# Side-Chain Requirements of an Antibody Interface on TusB

## The surface covered by the antibody

The antibody covers a surface of TusB, a sulfurtransferase complex subunit from Shewanella, built from two helical stretches and the loops beside them. One helix offers Glu59, Asn60 and Val63. The other begins with the acidic pair Asp80 and Glu81 and continues into a greasy patch of Leu85 and Val88. Between them runs a polar loop, Gln72 to Ser78, with Lys56 close by and a second loop, His51 to Ser54, at the edge.

The binder is an antibody Fv. In the starting design, heavy-chain Tyr33, Ser52, Thr53 and Tyr54 gather around Glu59, heavy-chain Leu100 packs on Ser84, Leu85 and Val88, and heavy-chain Asp101 forms a salt bridge with Lys56. The light chain reaches the polar loop through Arg32, Glu93 and Asn94. All structures here are modelled, and every effect on binding is likewise a computational call, drawn from how a structure prediction model rates the interface; nothing is measured. Residues are numbered sequentially along each chain shown.

Target, TusB: MNVLHHISTSTNQDNALAVCLAYVQQDDTIVLSGDAVYPLAQGLQQHDYLHQYSVKLIENDVVARGLSEHYQNHQLISYDEFVSLTLVHKKVISW

Starting design: VH: QVQLQESGPGLVAPSQSLSITCTVSGFSLTSYYVNWVRQPPGKGLEWLGMISTYGITNYNSALKSRLSISKDNSKSQVFLKMNSLHTDDTARYYCARELLDALDYWGQGTTLTVSS VL: DIVLTQSPASLSASVGETVTITCRASGNANGRLAWYQQKQGKSPQLLVYYADLLADGVPSRFSGSGSGTQYSLKINSLQPEDFGSYYCQHSYENKLTFGGGTKLEIK

Folding the sequences together gives this model.
């Protein structure tokens, strides 16, 4: 299995996403949780990493922030699914 | 022990509506997504739609206008409704639990015959 | 949306033979590819998920492989209980797509 990348902070909090994107490989998976589910600023939304890579968003965090409509064409996963993902990957990196 | 069981009307006239119930046990509908799949006699599998833990739904685009999926977490039940039935909707209907982008447990299925 | 094309559509093989069934995706499936076995009159059963991970209880004579647009299910040393239909499946944006199926007949 490839690498699972976990990001839980917004771009206003740190550079975790930017650093992750410098290292992520095509067949890796990215999971966004917590404040990381907030959309990027309008100009940065043109950098469409959400469709370039396998990106999954924690449904609970999306719903809690009122972002369900924004992410209607993206993959949501439950927290239990996220736990199962971590168990099947050889390497998990939290950024 | 994870189980899913479908129940439905069996035989329905054209133009009527279908309602099938999936009763689950061994897991919570607040923890796992559930999908609906059908199989016409002698044919392959066709995905119909899904419902998330928070009730967000997605549907097969060709059938979207006729489908509705809902659930009752407290009763451990998922509901499939399909309107404006035609004979091409004759099939075995399954509910299945989603895990890791796959369907790891399936019900036995229930057969729907649409006959004029 | 990604379309899955299975080949062959049907196949006959003897007990003890090794067979390979293929699934071609119309775009990059990113390893998010599952395989199911369906014996006649029964529900489908999950064999493989994420291209190459065996589901619990599946005999080791089954194996999945592939990446990108090309995926395969291999069955070593066919047993009589392996006959039936096989389907590949992909997941994208909380939507599932199935391949057309491969019917395996054992003689």
């Amino acid at each position: 299995m490839n690498v699972l990348h976990h990001i839980s902070t917004s771009t206003n909090q740190d550079n975790a996403l930017a650093v992750c994107l410098a290292y992520v490989q095509q067949d890796d998976t990215i999971v966004l949780s917590g404040d990381a589910v907030y959309p990027l600023a309008q100009g940065l939304q043109q950098h469409d990493y959400l469709h370039q890579y396998s990106v999954k968003l924690i449904e609970n965090d999306v719903v809690a922030r009122g972002l369900s409509e924004h992410y209607q064409n993206h993959q949501l996963i439950s927290y239990d699914e996220f736990v199962s993902l971590t168990l099947v990957h050889k390497k998990v990196i939290s950024w | 022990q994870v189980q899913l069981q479908e129940s439905g009307p069996g035989l329905v006239a054209p133009s009527q509506s279908l309602s099938i119930t999936c009763t689950v046990s061994g897991f919570s509908l607040t923890s796992y997504y559930v999908n609906w799949v059908r199989q016409p006699p002698g044919k392959g599998l066709e995905w119909l739609g899904m419902i998330s833990t928070y009730g967000i739904t997605n549907y097969n685009s060709a059938l979207k206008s006729r489908l509705s999926i809902s659930k009752d977490n407290s009763k451990s039940q998922v509901f499939l409704k399909m309107n404006s039935l035609h004979t091409d909707d004759t099939a075995r209907y399954y509910c299945a639990r989603e895990l890791l982008d796959a369907l790891d447990y399936w019900g036995q299925g229930t057969t729907l015959t649409v006959s004029s | 949306d990604i379309v899955l094309t299975q080949s062959p559509a049907s196949l006959s093989a003897s007990v003890g033979e090794t067979v390979t069934i293929t699934c071609r995706a119309s775009g990059n499936a990113n390893g998010r590819l599952a395989w199911y076995q369906q014996k006649q009159g029964k529900s489908p059963q999950l064999l493989v998920y994420y291209a190459d991970l065996l589901a619990d209880g599946v005999p080791s004579r089954f194996s999945g492989s592939g990446s990108g647009t090309q995926y395969s299910l291999k069955i070593n040393s066919l047993q009589p209980e392996d006959f039936g239909s096989y389907y590949c499946q992909h997941s994208y944006e909380n939507k599932l797509t199935f391949g057309g199926g491969t019917k395996l007949e054992i003689k």

## Light-chain aromatic positions

It is the light-chain Tyr50Trp and Tyr92Trp variant whose binding is assessed first, and that binding is predicted to be weaker than the parent's. In the parent, Tyr50 packs on target Met1 and Leu85; Trp50 shifts to Leu85, Val88 and His89. Tyr92 has only a slight contact with His51, and Trp92 has none that lasts. Light-chain Arg32 also exchanges its hydrogen bond to Gln75 for bonds to Thr29 and Ser54. The larger indole rings probably disturb their surroundings more than they add contact. The parent is retained.

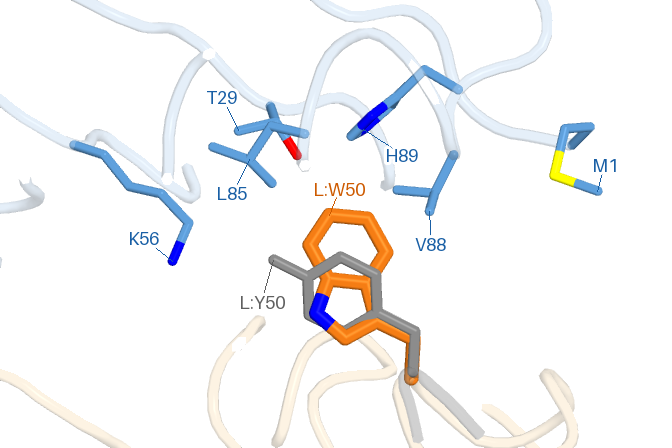
Close-up of light-chain Tyr50Trp with target residues Met1, Thr29, Lys56, Leu85, Val88 and His89; the old side chain is gray, the new one orange and the target blue. Dashes in these pictures mark polar contacts in a single prediction; some don't hold up in repeat predictions, and the text doesn't count them.

## Heavy-chain CDR2 and light-chain CDR1

After heavy-chain Thr53Lys, Tyr54His and Leu100Asn, together with light-chain Arg32Asn, predicted affinity for the target is greatly reduced. The parent's Thr53 hydrogen-bonds to Glu59, Tyr54 covers Glu59, Asn60 and Val63, Leu100 fills the greasy patch, and Arg32 bonds to Gln75. The model settles on no reliable placement for the variant, so its new contacts cannot be read. One plausible contributor is Asn100, a polar side chain offered to a hydrophobic patch. None of the four substitutions is kept.

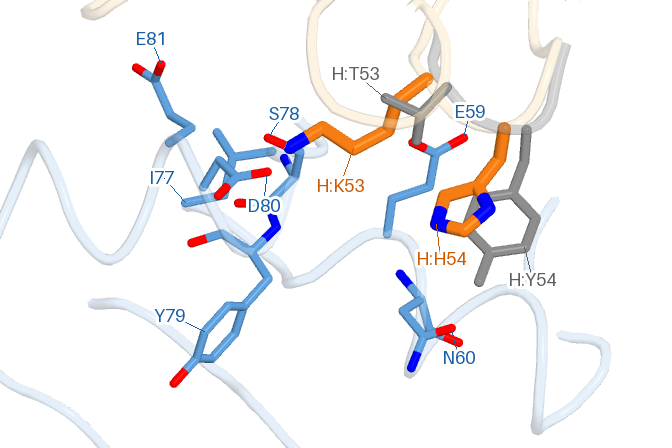
Close-up of heavy-chain Tyr54His and Thr53Lys, with the variant laid onto the parent's pose, near target residues Glu59, Asn60, Ile77, Ser78, Tyr79, Asp80 and Glu81.

For the design that pairs heavy-chain Tyr54His with light-chain Asn30Lys, the predicted binding outlook is positive, better than the parent's. His54 gives up the tyrosine's side-chain hydrogen bond to Asn60 but keeps the backbone bond to Glu59 and the packing on Glu59, Asn60 and Val63. Asn30 has little more than a passing contact with Gln26, whereas Lys30 bonds to the backbone of His51 and packs on Tyr53 and Ser54. The added light-chain contact may account for the gain, though the two substitutions are not separated. Both are carried forward in the new parent.

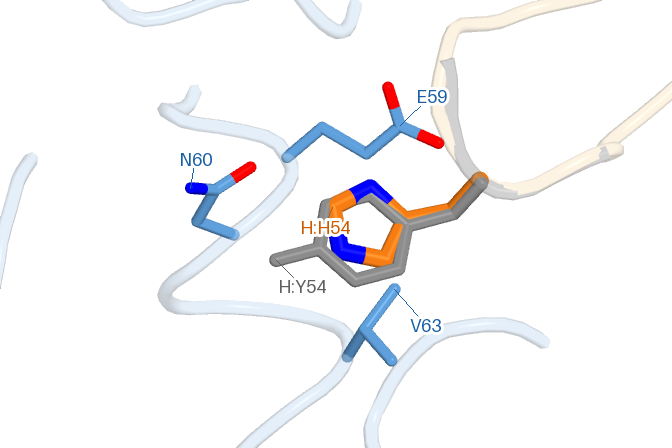
Close-up of heavy-chain Tyr54His with target residues Glu59, Asn60 and Val63.

Introduce heavy-chain Tyr33Gln and light-chain Lys30Pro, and what you get is a predicted decline in binding. Tyr33 hydrogen-bonds to Glu59 and to the backbone of Leu76 and Ile77, and packs on all three residues; Gln33 only grazes Leu76 and Glu81. Pro30 loses the lysine's hydrogen bond yet packs on His51, Gln52, Tyr53 and Ser54. With light-chain position 30 still in contact, the missing aromatic ring at heavy-chain position 33 is the likelier cause. The parent stands.

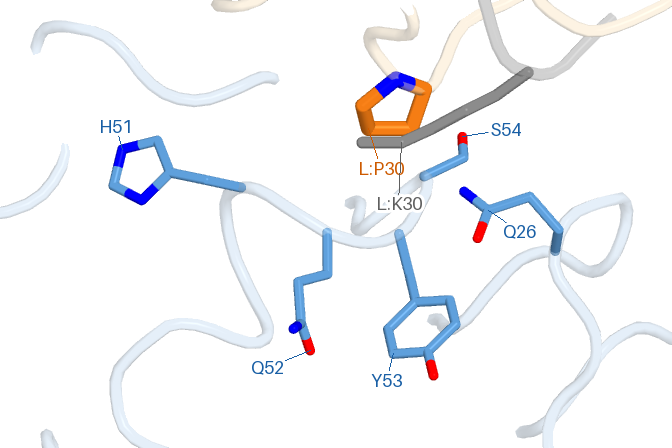
Close-up of light-chain Lys30Pro, with the old binder laid onto the new pose, near target residues Gln26, His51, Gln52, Tyr53 and Ser54.

## The tip of heavy-chain CDR3

For the variant with heavy-chain Leu99His and Leu100Lys, binding to the target probably deteriorates, and by a wide margin. In the parent, Leu99 lies at the margin near Glu81 and Ser84, while Leu100 packs on Ser84, Leu85 and Val88 and makes a backbone hydrogen bond to Glu81. No dependable pose is predicted for the variant, so its contacts explain nothing directly. A charged lysine in place of the leucine is presumably poorly suited to Leu85 and Val88. The parent remains unchanged.

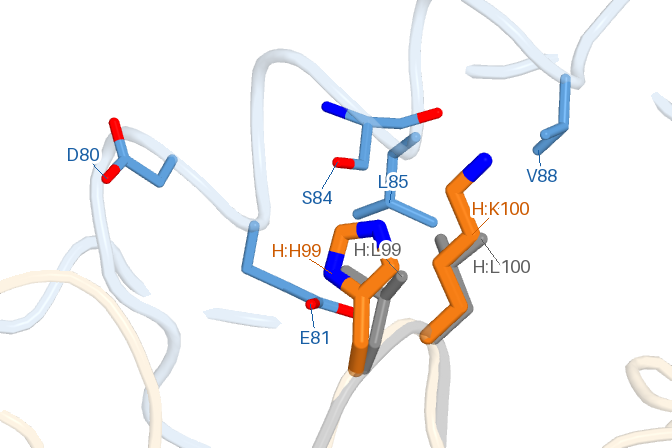
Close-up of heavy-chain Leu100Lys and Leu99His, with the variant laid onto the parent's pose, near target residues Asp80, Glu81, Ser84, Leu85 and Val88.

## The light-chain loops over the polar strip

The effect of heavy-chain Ser52Gln with light-chain Tyr50Phe, Glu93His and Asn94Thr on modelled binding is strongly detrimental. The antibody adopts a different pose. Phe50 now packs on Gln75, Ile77, Glu81 and Leu85, but Gln52, His93 and Thr94 hold no steady contact. The parent's hydrogen bond from Ser52 to Glu59 is gone, as are the Glu93 packing on Asn73 and His74 and the Asn94 contacts with Gln75 and Leu76. Because the whole binder moves, no single substitution can be blamed. All four are dropped.

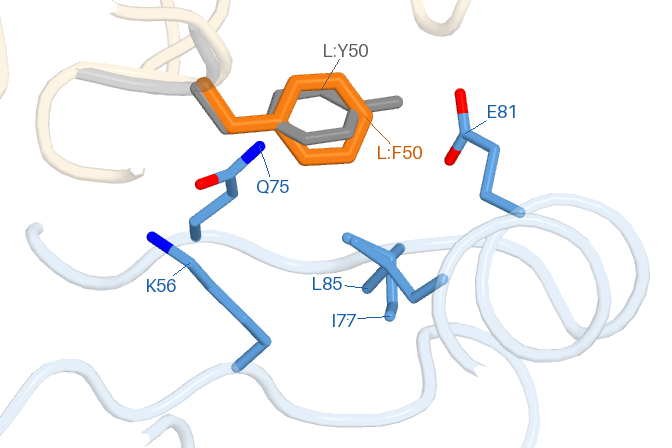
Close-up of light-chain Tyr50Phe, with the old binder laid onto the new pose, near target residues Lys56, Gln75, Ile77, Glu81 and Leu85.

It is the variant with heavy-chain Leu99Asn and light-chain Lys30Phe, Glu93Asp and Lys95Arg whose binding is assessed next, and that binding is predicted to be stronger than the parent's. Phe30 trades the lysine's hydrogen bond for packing on Gln52, Tyr53 and Ser54. Asp93 keeps the packing on Asn73 and His74 and adds a backbone bond to Gln75. Arg95 hydrogen-bonds to Asn73, where Lys95 has no steady contact, and Asn99 stays as peripheral as the leucine. The fuller light-chain contact probably helps, without showing which substitution matters most. All four enter the new parent.

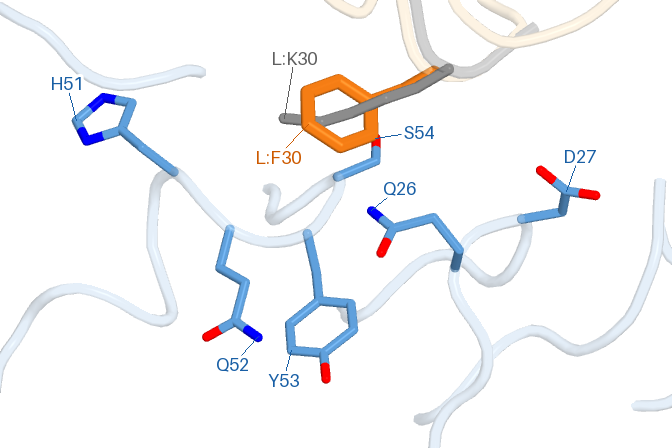
Close-up of light-chain Lys30Phe with target residues Gln26, Asp27, His51, Gln52, Tyr53 and Ser54.

## Both chains around Lys56 and the Gln72 loop

After heavy-chain Tyr32His, Asn58Arg and Asn99Leu, with light-chain Arg32Lys, predicted affinity for the target is improved. Asn58 only brushes Gln72, whereas Arg58 packs on it and hydrogen-bonds to the backbone of Tyr71, Gln72 and His74. Lys32 keeps the bond to Gln75 despite sitting near the like charge of Lys56. His32 loses a marginal contact with Asp80, and Leu99 remains peripheral. Arg58's long, polar side chain is the most visible gain and a reasonable explanation, although it is not tested alone. All four substitutions are carried forward.

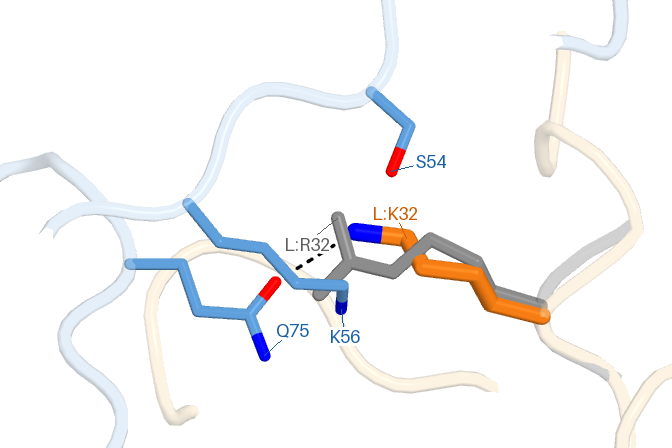
Close-up of light-chain Arg32Lys with target residues Ser54, Lys56 and Gln75.

For heavy-chain Leu100Phe and Asp101His with light-chain Tyr50Leu and Arg95His, the predicted binding outlook is strongly negative. Phe100 reproduces the leucine's listed contacts. His101 still hydrogen-bonds to Lys56 and Gln75, but the salt bridge made by Asp101 disappears. Leu50 loses the tyrosine's bond to Lys56 and most of its packing, and His95 loses the arginine's bond to the Gln72 backbone. Losing the negative charge opposite Lys56 is a likely contributor among several. The parent is kept.

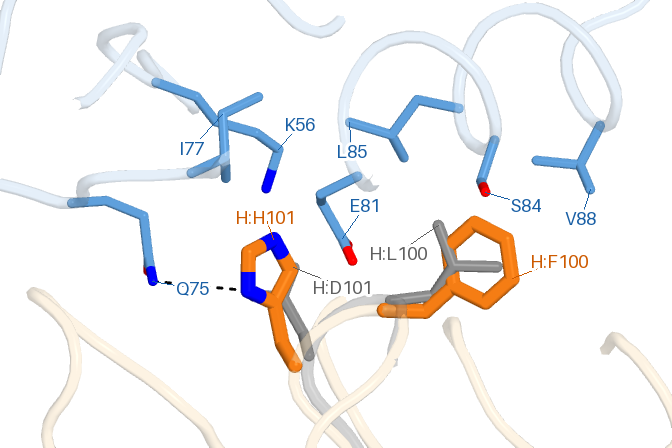
Close-up of heavy-chain Leu100Phe and Asp101His with target residues Lys56, Gln75, Ile77, Glu81, Ser84, Leu85 and Val88.

Introduce heavy-chain Ser31Trp, Arg58Val and Leu99Thr with light-chain Lys32Tyr, and what you get is a steep predicted decline in binding. Trp31 loses the serine's backbone bond to Ser78 and most of its contact with Asp80. Val58 makes no steady contact, so all the arginine's bonds to the 71–74 backbone vanish. Tyr32 turns to Thr29, Ser54 and Lys56, leaving Gln75, while Thr99 stays marginal. Valine cannot replace arginine's polar contacts, which probably accounts for part of the drop. None of these substitutions is adopted.

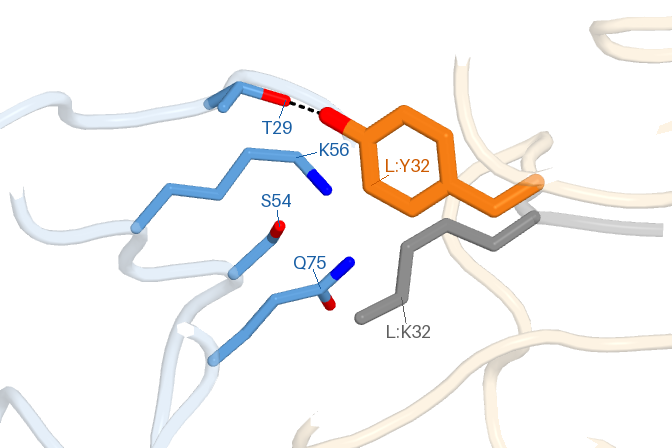
Close-up of light-chain Lys32Tyr with target residues Thr29, Ser54, Lys56 and Gln75.

## Heavy-chain CDR1 and CDR2 around Glu59

For the variant with heavy-chain His54Ala and light-chain Leu53Ile, binding to the target probably persists about unchanged. His54 hydrogen-bonds to Glu59 and Asn60 and packs on both and on Val63; Ala54 keeps only the backbone bond and packing at Glu59. Ile53 packs on Val88 just as the leucine does. The histidine side chain's extra contacts therefore seem to contribute little. With no gain predicted, the parent stays as it is.

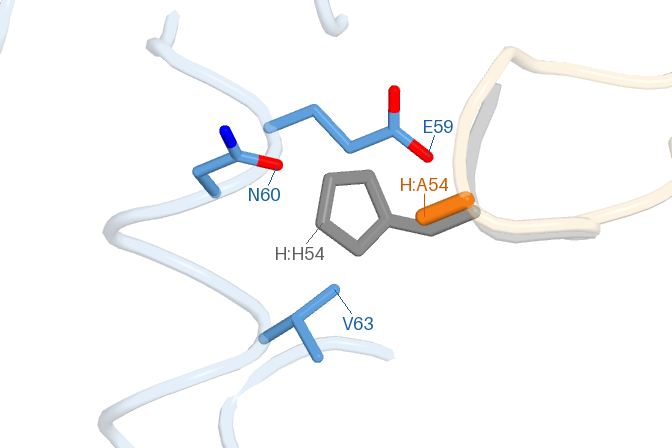
Close-up of heavy-chain His54Ala with target residues Glu59, Asn60 and Val63.

The effect of heavy-chain Tyr33Trp and Leu99Phe with light-chain Phe30Leu and Asn94Ser on predicted binding is detrimental. Trp33 keeps its contacts with Glu59, Leu76 and Ile77 but loses the tyrosine's bond to the Ser78 backbone, and neighbouring Ser31 loses its contacts with Ser78 and Asp80. Leu30 no longer reaches Gln52. Ser94 keeps its bond to the Leu76 backbone and gains bonds to Gln75, and Phe99 remains peripheral. The bulkier tryptophan may crowd this corner, though the combination leaves that open. The parent is retained.

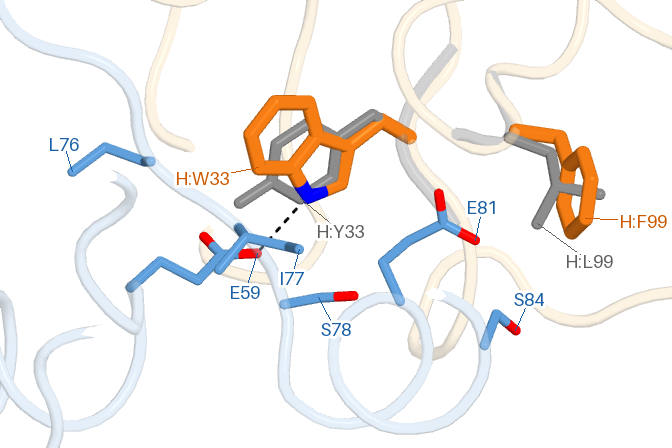
Close-up of heavy-chain Tyr33Trp and Leu99Phe with target residues Glu59, Leu76, Ile77, Ser78, Glu81 and Ser84.

It is the variant with heavy-chain Ser52Arg, His54Lys and Ile56Met and light-chain Asn94Leu whose binding is assessed here, and that binding is predicted to be far weaker than the parent's. In the parent, Ser52, His54 and Ile56 all touch Glu59, and Asn94 bonds to the Leu76 backbone. The predicted pose is too uncertain to show what replaces these contacts. Opposite charges near Glu59 evidently do not guarantee a good interface, and the cause stays unresolved. The substitutions are discarded.

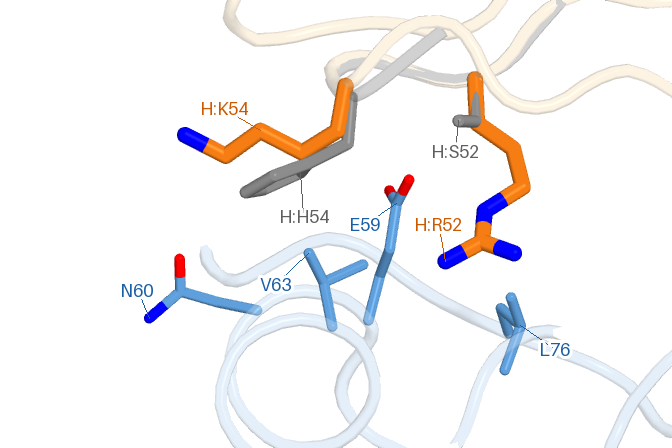
Close-up of heavy-chain His54Lys and Ser52Arg, with the variant laid onto the parent's pose, near target residues Glu59, Asn60, Val63 and Leu76.

After heavy-chain Tyr33Phe and Ser52Gly with light-chain Tyr50Ile and Asn94Arg, predicted affinity for the target is greatly reduced. The parent's Tyr33 and Ser52 both hydrogen-bond to Glu59, Tyr50 bonds to Lys56, and Asn94 bonds to the Leu76 backbone. Again the model commits to no clear pose. Phenylalanine and glycine lack the side-chain hydroxyls of the residues they replace, so lost polar contact with Glu59 is a plausible factor. The parent is unchanged.

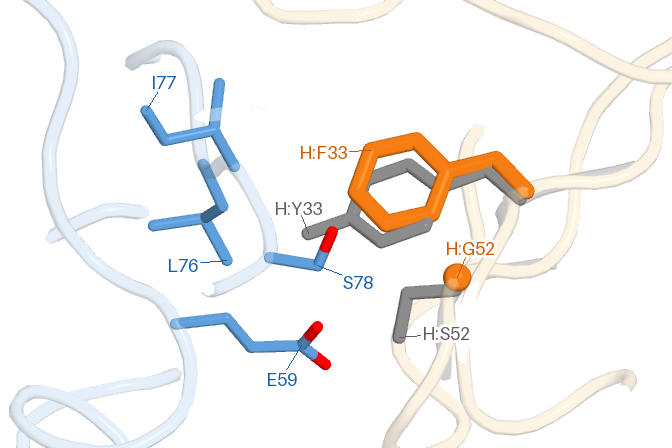
Close-up of heavy-chain Tyr33Phe and Ser52Gly, with the variant laid onto the parent's pose, near target residues Glu59, Leu76, Ile77 and Ser78.

For heavy-chain Tyr33His, Ser52Arg and Leu100Ile with light-chain Leu53Ile, the predicted binding outlook is strongly negative. Arg52 forms salt bridges with Glu59 and Glu81 and bonds to the Leu76 backbone. His33, however, bonds only to Glu81, abandoning the tyrosine's contacts with Glu59, Leu76, Ile77 and Ser78. Ile100 loses the backbone bond to Glu81 and the packing on Val88; Ile53 still packs on Val88. The new charge pairs apparently do not repay the lost tyrosine and leucine contacts. The parent is kept.

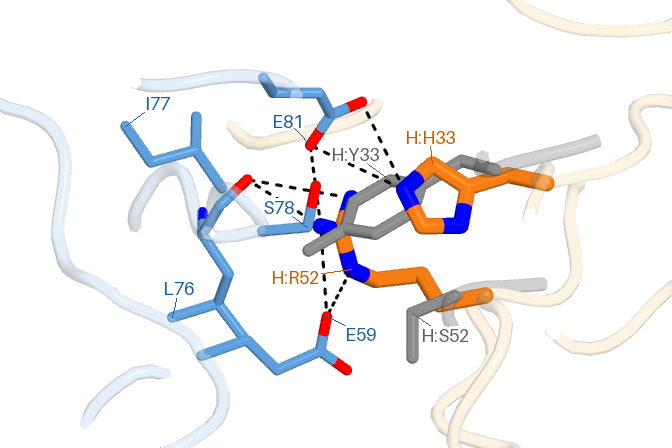
Close-up of heavy-chain Tyr33His and Ser52Arg with target residues Glu59, Leu76, Ile77, Ser78 and Glu81.

## The resulting interface

The best design overall is the one that introduces heavy-chain Arg58 and light-chain Lys32. Relative to the start it carries heavy-chain Tyr32His, Tyr54His and Asn58Arg, and light-chain Asn30Phe, Arg32Lys, Glu93Asp and Lys95Arg. Its binding is predicted to be far stronger than that of the starting design, and its modelled interface is confident.

Final design: VH: QVQLQESGPGLVAPSQSLSITCTVSGFSLTSHYVNWVRQPPGKGLEWLGMISTHGITRYNSALKSRLSISKDNSKSQVFLKMNSLHTDDTARYYCARELLDALDYWGQGTTLTVSS VL: DIVLTQSPASLSASVGETVTITCRASGNAFGKLAWYQQKQGKSPQLLVYYADLLADGVPSRFSGSGSGTQYSLKINSLQPEDFGSYYCQHSYDNRLTFGGGTKLEIK

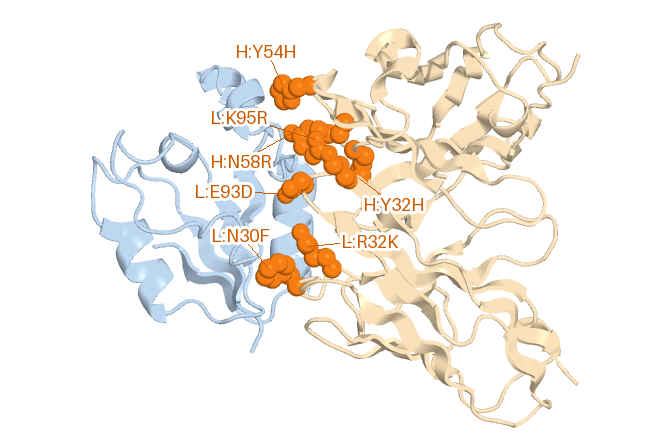
The whole final complex, with the target pale blue, the binder pale orange and the side chains that differ from the start shown as orange spheres.

## What this surface wants from a binder

The predictions favor a tyrosine at heavy-chain position 33, where one side chain both packs and hydrogen-bonds between Glu59 and the Leu76–Ser78 stretch. Glutamine, tryptophan, phenylalanine and histidine all appear there only in weaker designs, always with other substitutions. Beside it, a small serine at position 52 suits Glu59; glutamine, glycine and arginine accompany large losses, even where arginine forms salt bridges. Position 54 is more forgiving: histidine is accepted and alanine costs little, while lysine occurs only in a failing combination.

At heavy-chain position 100, leucine suits the patch of Leu85 and Val88. Polar asparagine and charged lysine look like poor choices, and phenylalanine and isoleucine also appear only in much weaker designs. Asp101 is best kept acidic to face Lys56, though its one replacement is tested in company. Position 99 is peripheral and tolerates change. A long, polar arginine at position 58 appears to suit the exposed backbone of residues 71 to 74.

On the light chain, position 30 favors a side chain that spreads over Gln52, Tyr53 and Ser54, as phenylalanine does. Position 32 favors lysine, which holds Gln75; asparagine and tyrosine fare worse in combination. Tyr50 and Asn94 are best left alone, since every replacement tried coincides with weaker predicted binding, and arginine at position 95 appears useful for reaching the Gln72 loop. Overall, the predictions warn against placing polar or charged groups on the greasy patch, and against trading the shared contacts around Glu59 for new charge pairs.